# Mutating a minibinder against a gamma-glutamylcyclotransferase family protein

A phenylalanine in a loop offers its aromatic ring at this site on a gamma-glutamylcyclotransferase family protein from Verrucomicrobiota. Elsewhere, the site mixes other nonpolar side chains with acids and arginines. The binder is a helical miniprotein of 70 residues.

Target sequence: MNTGKLLFVYGTLKRACSNHHYLSNQEFVGAARTTPGFCLYALDGFPGMVAMPDEREGVVGEIWSVDAAALVRLDGLEGLTEGMYRREIVPLLAPYANRGIEGYLYARSIQGRHEVGSTWNE

Starting binder sequence: MTVEERAEAVVARLEREARAAIPKLSDEEEKARLRHLFSRKVHKALHKNGVPLPAGEPYVARFVAFLKAQ

The two are predicted to dock like this:
């Protein structure tokens, strides 16, 4: 049984997406959506989720239970020590509301980037 | 080639590319963005070249340290 940390993923880590192998041997929990106030921007071939107070759809993604070793590799991929993404609690719609589930928020400027809305597809 | 030889070749190539590209930039935000892009490139290249995640970890760490010096 995987007793790891619950993580909301919305981009290249999702099933059928280019970095999904980072979740090999981890446990899929379910499909999820953030509350309103978040959207995705297209970066350099991958998405970034940002807070956007006027946004009404939220962001579509998946919940995975990940072990400590996987989380270290995921934080590395997302460049946490370089300040590219932050890992923070993300408010999610039921049934995942108020469960303290974290996700990756893009920490740099989105100026000049394209909004891609609620769902990242590859 | 062995897994280690493939990983070495990937990282050495990306080190040359990063050394050629990152110092040309003067804006720190652009440099940070390009370092992150290279960091994601090494993950993709190791995977594409059949390097399993555990075997690739030391090479990623080496490359991230290299990027900080650029």

All structures and outcomes here come from computation, and experiments might tell a different story.

The binder's second helix presents E29, R33, H36, R40, H43 and H47 to the target, and its third helix adds L53 and E57. Each trial mutates the best binder so far, called the parent, and is compared with it.

Trial 1. R33E with E57T is predicted to be strongly deleterious. Binder R33 forms a salt bridge with target D44 but lies near the like charge of target R113; glutamate pairs with R113 instead. Meanwhile, threonine at 57 loses the salt bridge to target R73 and only grazes that residue. The new ion pair evidently does not make up for the losses, though neither mutation can be blamed alone.

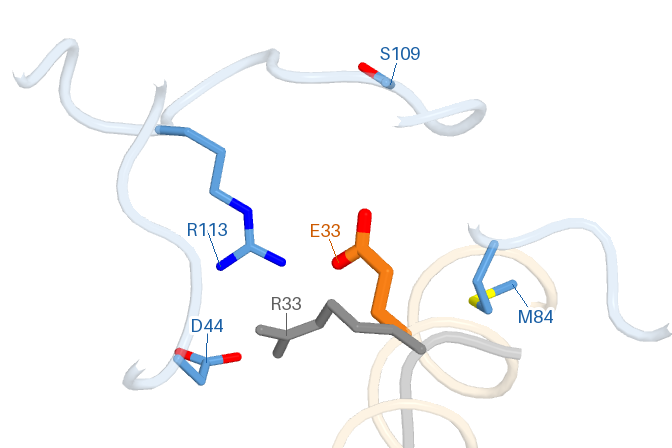
R33E near target D44 and R113, with the old side chain in gray, the new one in orange and target residues in blue. Only one of the repeated predictions is pictured each time, with dashes for its possible hydrogen bonds; the text goes by what most predictions agree on, which may be fewer bonds.

Trial 2. With H36V and R40E, predicted affinity decreases sharply. In the parent, H36 rests against target F46, M84 and Y85. Binder R40 touches target F46 and L77, hydrogen-bonds to T12 and the L77 backbone, and pairs with E78. The variant cannot be placed reliably, but a smaller side chain at 36 and an acid facing target E78 are both plausible causes.

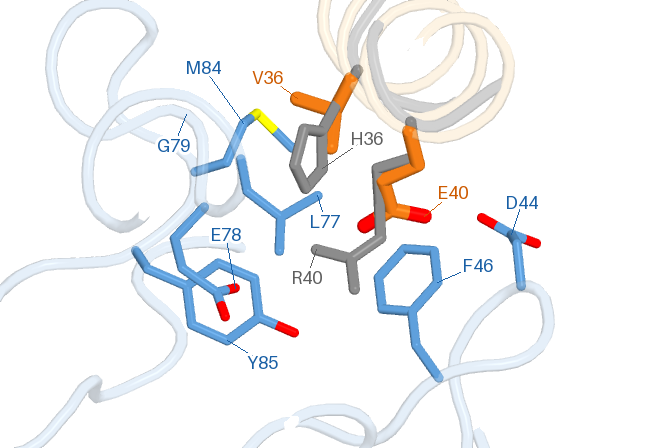
H36V and R40E laid onto the parent's pose, near target F46, L77, E78, M84 and Y85.

Trial 3. L37I is predicted to be neutral. Isoleucine makes fuller contact with target D44 than leucine does, while binder R40 loses its hydrogen bond to the target L77 backbone. The two changes may offset each other, and the parent keeps its leucine.

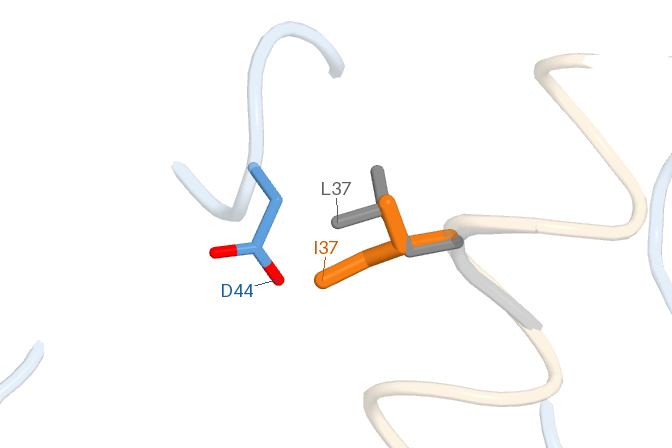
L37I beside target D44.

Trial 4. R33Q with E57R is predicted to destabilize the complex severely. No dependable pose emerges. The mutations remove the binder's partners for target D44 and R73, and arginine at 57 would bring a repelling charge to R73. Their separate effects are unknown.

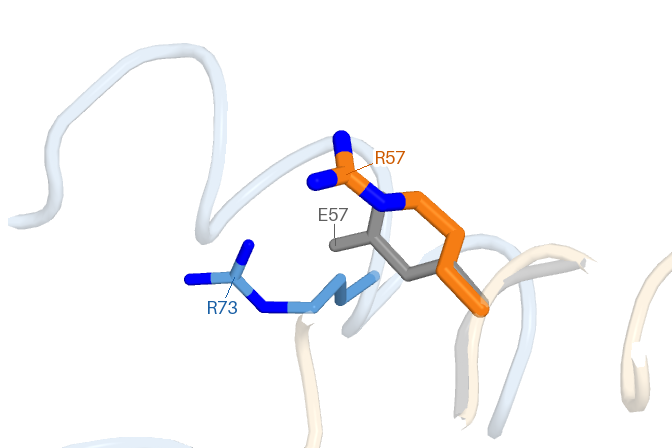
E57R laid onto the parent's pose, beside target R73.

Trial 5. The H43Y variant is predicted to bind worse. Histidine hydrogen-bonds to target Y22 and lies against Y22 and L77. Tyrosine keeps the packing and reaches target G76, but loses the hydrogen bond. Elsewhere, binder H36 gains contact with target E78, and binder L53 parts from target H21. The larger ring may disturb the fit without offering a polar interaction in return.

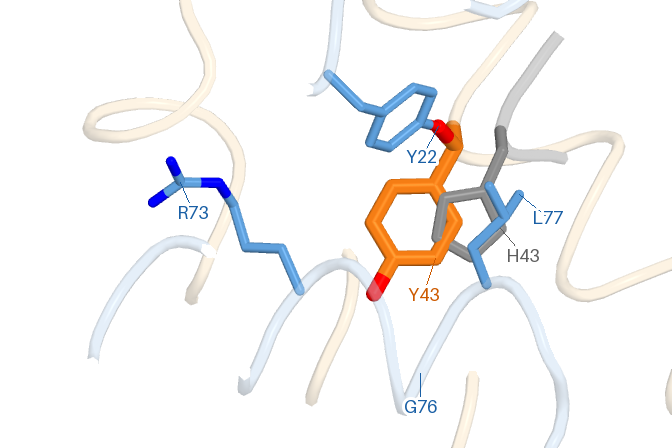
H43Y among target Y22, G76 and L77.

Trial 6. A45G with P54D is predicted to be beneficial. Neither position, in the second and third helices respectively, touches the target consistently before or after, so contacts do not explain the gain. An effect on the binder's own shape is possible. Both mutations pass into the new parent, and their contributions cannot be separated.

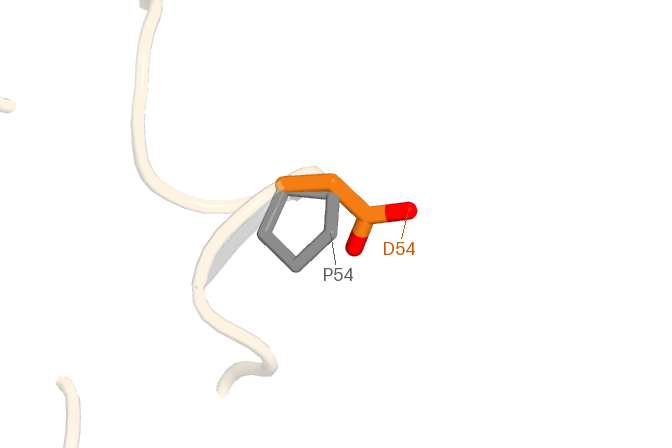
P54D, with no target residue close enough to be drawn.

Trial 7. E29Y is predicted to be highly damaging. Glutamate lies against target R108, a loop residue, and forms a salt bridge with it. Tyrosine preserves the contact but carries no charge, which suggests that the ion pair is what matters here.

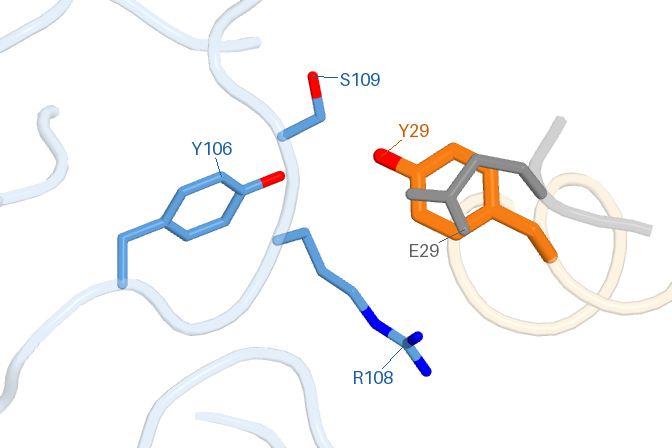
E29Y near target Y106, R108 and S109.

Trial 8. Predicted affinity decreases with H43D. Like histidine, aspartate hydrogen-bonds to target Y22 and touches Y22 and L77, and binder R40 even gains contact with L77. These contacts do not account for the decline. One possibility is that a negative charge is unwelcome beside a target helix that presents backbone carbonyls and the acidic E78.

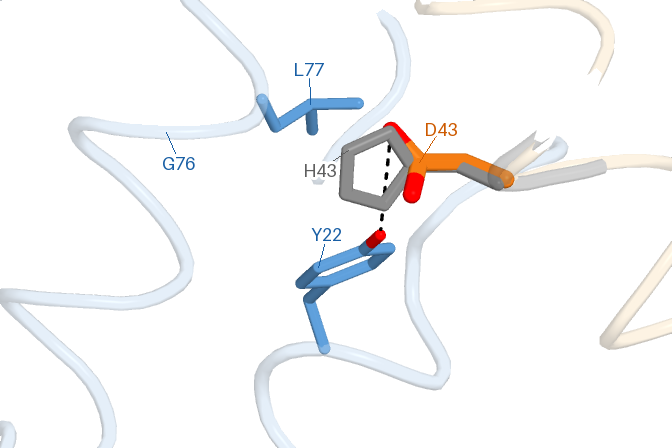
H43D among target Y22, G76 and L77.

Trial 9. The H47L variant is predicted to bind far worse. Both side chains sit against target H21, so no contact is obviously missing. Leucine may be a poor substitute for a flat, polar ring next to another histidine.

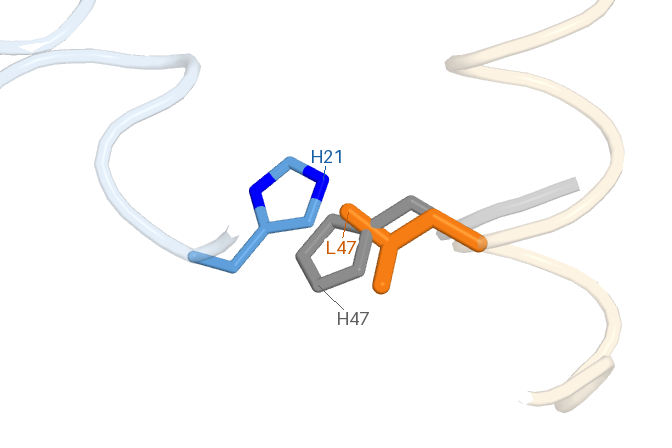
H47L beside target H21.

Trial 10. E29Y combined with R33K is predicted to destabilize the complex greatly. The variant has no trustworthy pose. Tyrosine removes the acid that pairs with target R108, while lysine keeps a positive charge at a position near target R113. Since E29Y alone is already very damaging in the model, this says little about lysine.

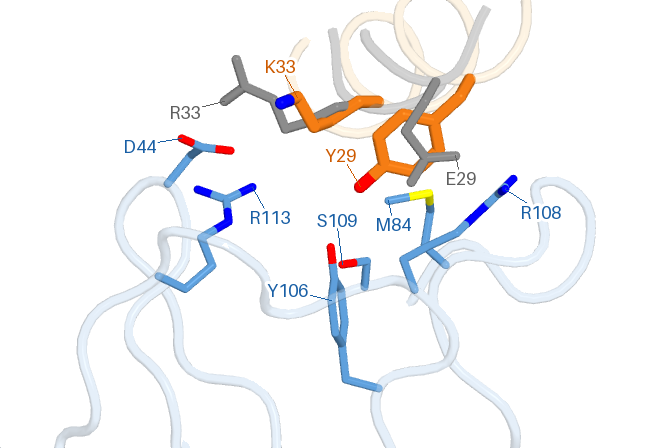
E29Y and R33K near target D44, R108 and R113.

Trial 11. H47T is predicted to be deleterious. Threonine stays against target H21 and adds a hydrogen bond to it, yet still falls short of histidine. The penalty is milder than with leucine, hinting that polarity helps here and that the ring supplies something more.

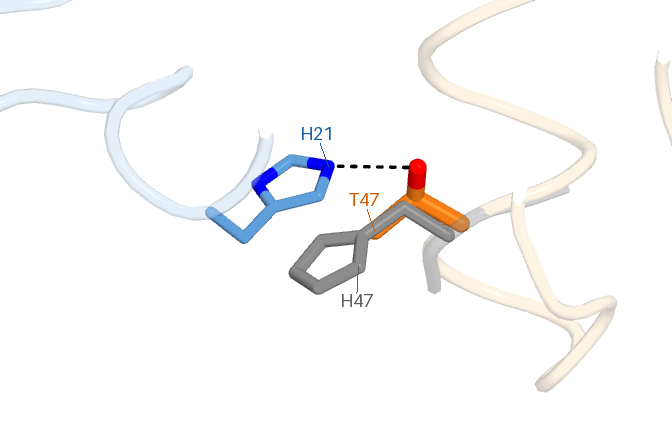
H47T beside target H21.

Trial 12. E29L brings a steep decrease in predicted affinity. Leucine cannot reproduce glutamate's salt bridge with target R108, and the binder's placement becomes uncertain. Aliphatic surface seems no better a replacement for the charge than tyrosine's ring.

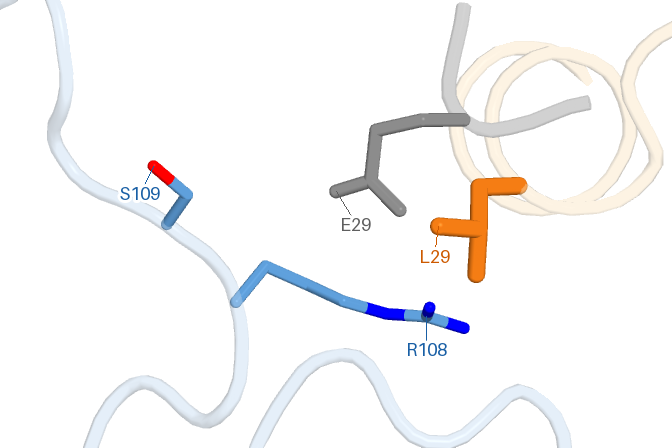
E29L near target R108 and S109.

Trial 13. E29F is predicted to be strongly deleterious. An aromatic ring can in principle stack against an arginine such as target R108, but this variant yields no reliable pose. As with tyrosine, the missing acid is the likely cause.

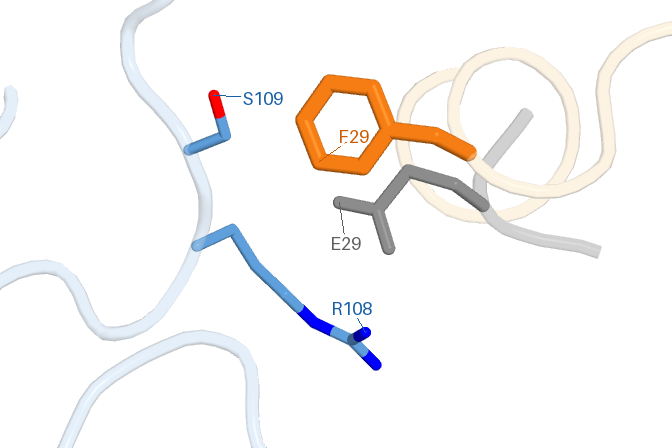
E29F near target R108 and S109.

Trial 14. E57D is predicted to be tolerated, with essentially no change. The shorter acid still forms the salt bridge with target R73, and binder R40 gains contact with target L77. Side-chain length appears to have some latitude here when the charge is kept. The parent retains glutamate.

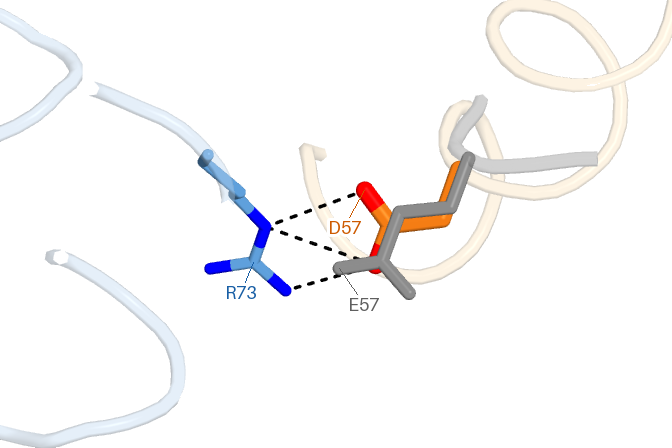
E57D beside target R73.

Trial 15. A32R is predicted to stabilize the complex. Alanine only brushes target M84 and R108, whereas arginine's long side chain lies against both. The added packing apparently outweighs the nearness of two positive charges, perhaps helped by binder E29, which also pairs with R108. The mutation joins the parent.

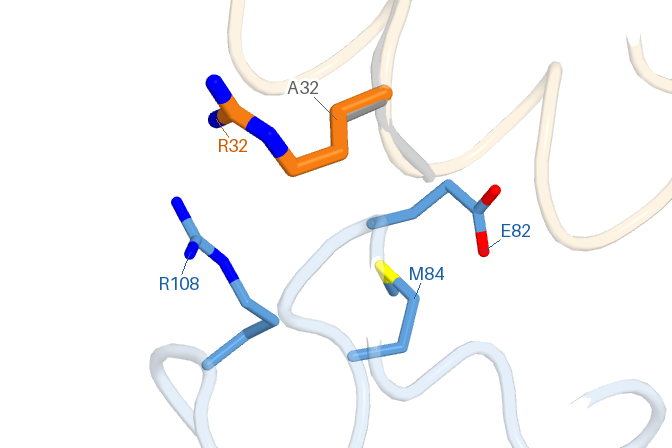
A32R near target E82, M84 and R108.

Trial 16. Predicted affinity increases with H43R. Arginine gives up histidine's contacts with target Y22, stays against L77 and hydrogen-bonds to the G76 backbone. Binder R40 also regains its bond to the target L77 backbone. A long, positive hydrogen-bond donor seems to suit these carbonyls, which would also explain why tyrosine and aspartate offer no advantage. This variant becomes the parent.

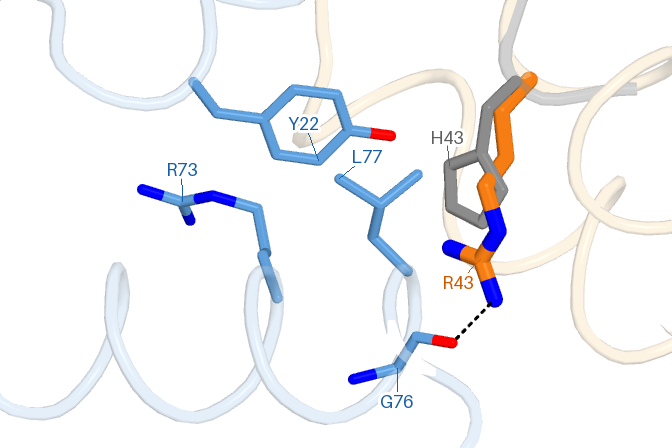
H43R among target Y22, G76 and L77.

Trial 17. The E29Q variant is predicted to bind much worse. Glutamine has nearly the size and shape of glutamate but cannot form a salt bridge with target R108, and the pose becomes unreliable. Such a close substitution is the clearest sign that position 29 needs its negative charge.

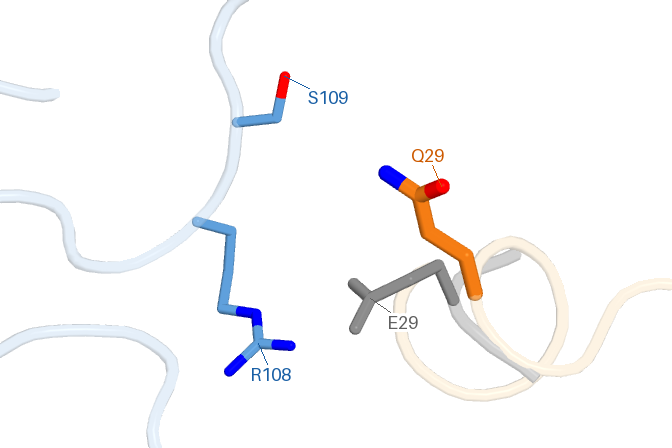
E29Q laid onto the parent's pose, near target R108 and S109.

Trial 18. R33G is predicted to be neutral. Glycine, which only skims target M84, removes both the salt bridge with D44 and the repulsion from R113. Binder R32 gains a hydrogen bond to the target E82 backbone. These effects may cancel, and the result hints that position 57 contributed to the losses in trials 1 and 4, although the parent and substitutions differed there. R33 stays.

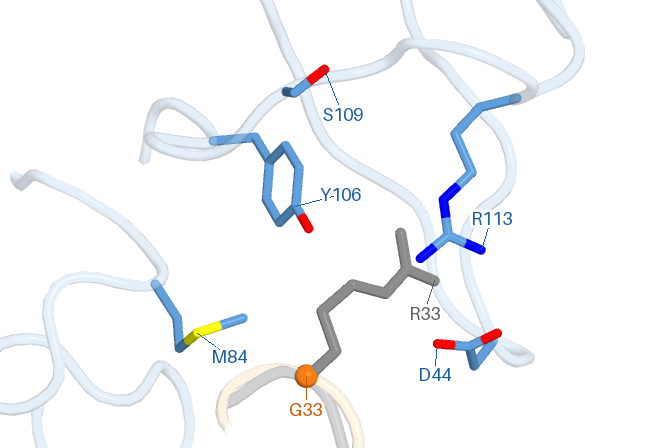
R33G near target D44, M84 and R113.

Trial 19. R40Q is predicted to be damaging. Glutamine keeps the contact with target F46 and the hydrogen bond to the L77 backbone, but loses the packing against L77 and the salt bridge with E78. A new bond from binder R32 to the target E82 backbone does not compensate. Arginine's charge and reach both seem useful here, consistent with trial 2.

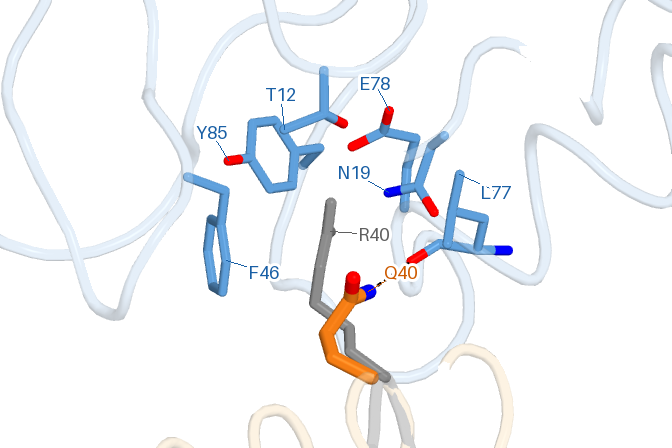
R40Q near target F46, L77 and E78.

The best design overall comes from trial 16 and carries A32R, H43R, A45G and P54D. It is predicted to bind far better than the starting binder, and its interface is modelled with confidence.

Final binder sequence: MTVEERAEAVVARLEREARAAIPKLSDEEEKRRLRHLFSRKVRKGLHKNGVPLDAGEPYVARFVAFLKAQ

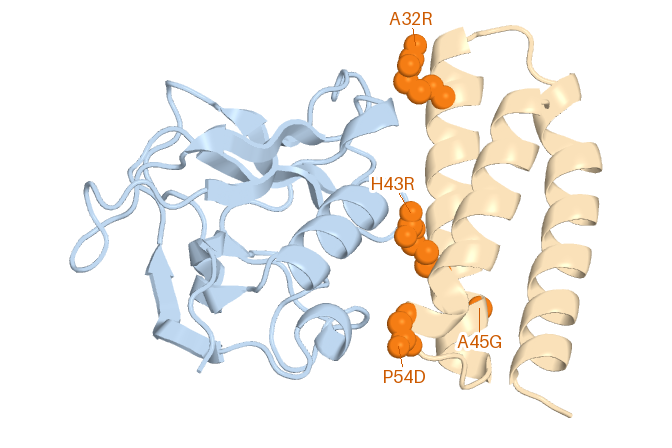
The final complex, with the target in pale blue, the binder in pale orange and the side chains that differ from the start as orange spheres.

For this target, the predictions favor acids opposite its arginines R108 and R73. The binder's glutamate at 29 is the best supported requirement, while either glutamate or aspartate serves at 57. Between them, the predictions favor binder arginines: at 32 against target M84 and R108, at 40 spanning F46, L77 and E78, and at 43 reaching the G76 backbone. Histidine is preferred at 47, beside target H21. Binder H36 and L53 complete the packing, though H36 is tested only in a pair and L53 not at all. Positions 33 and 37 show some freedom, and G45 with D54 is favored as a pair without steady target contact. The changes to avoid are uncharged residues at 29, glutamine or probably an acid at 40, tyrosine or aspartate at 43, leucine or threonine at 47 and, less certainly, loss of the acid at 57.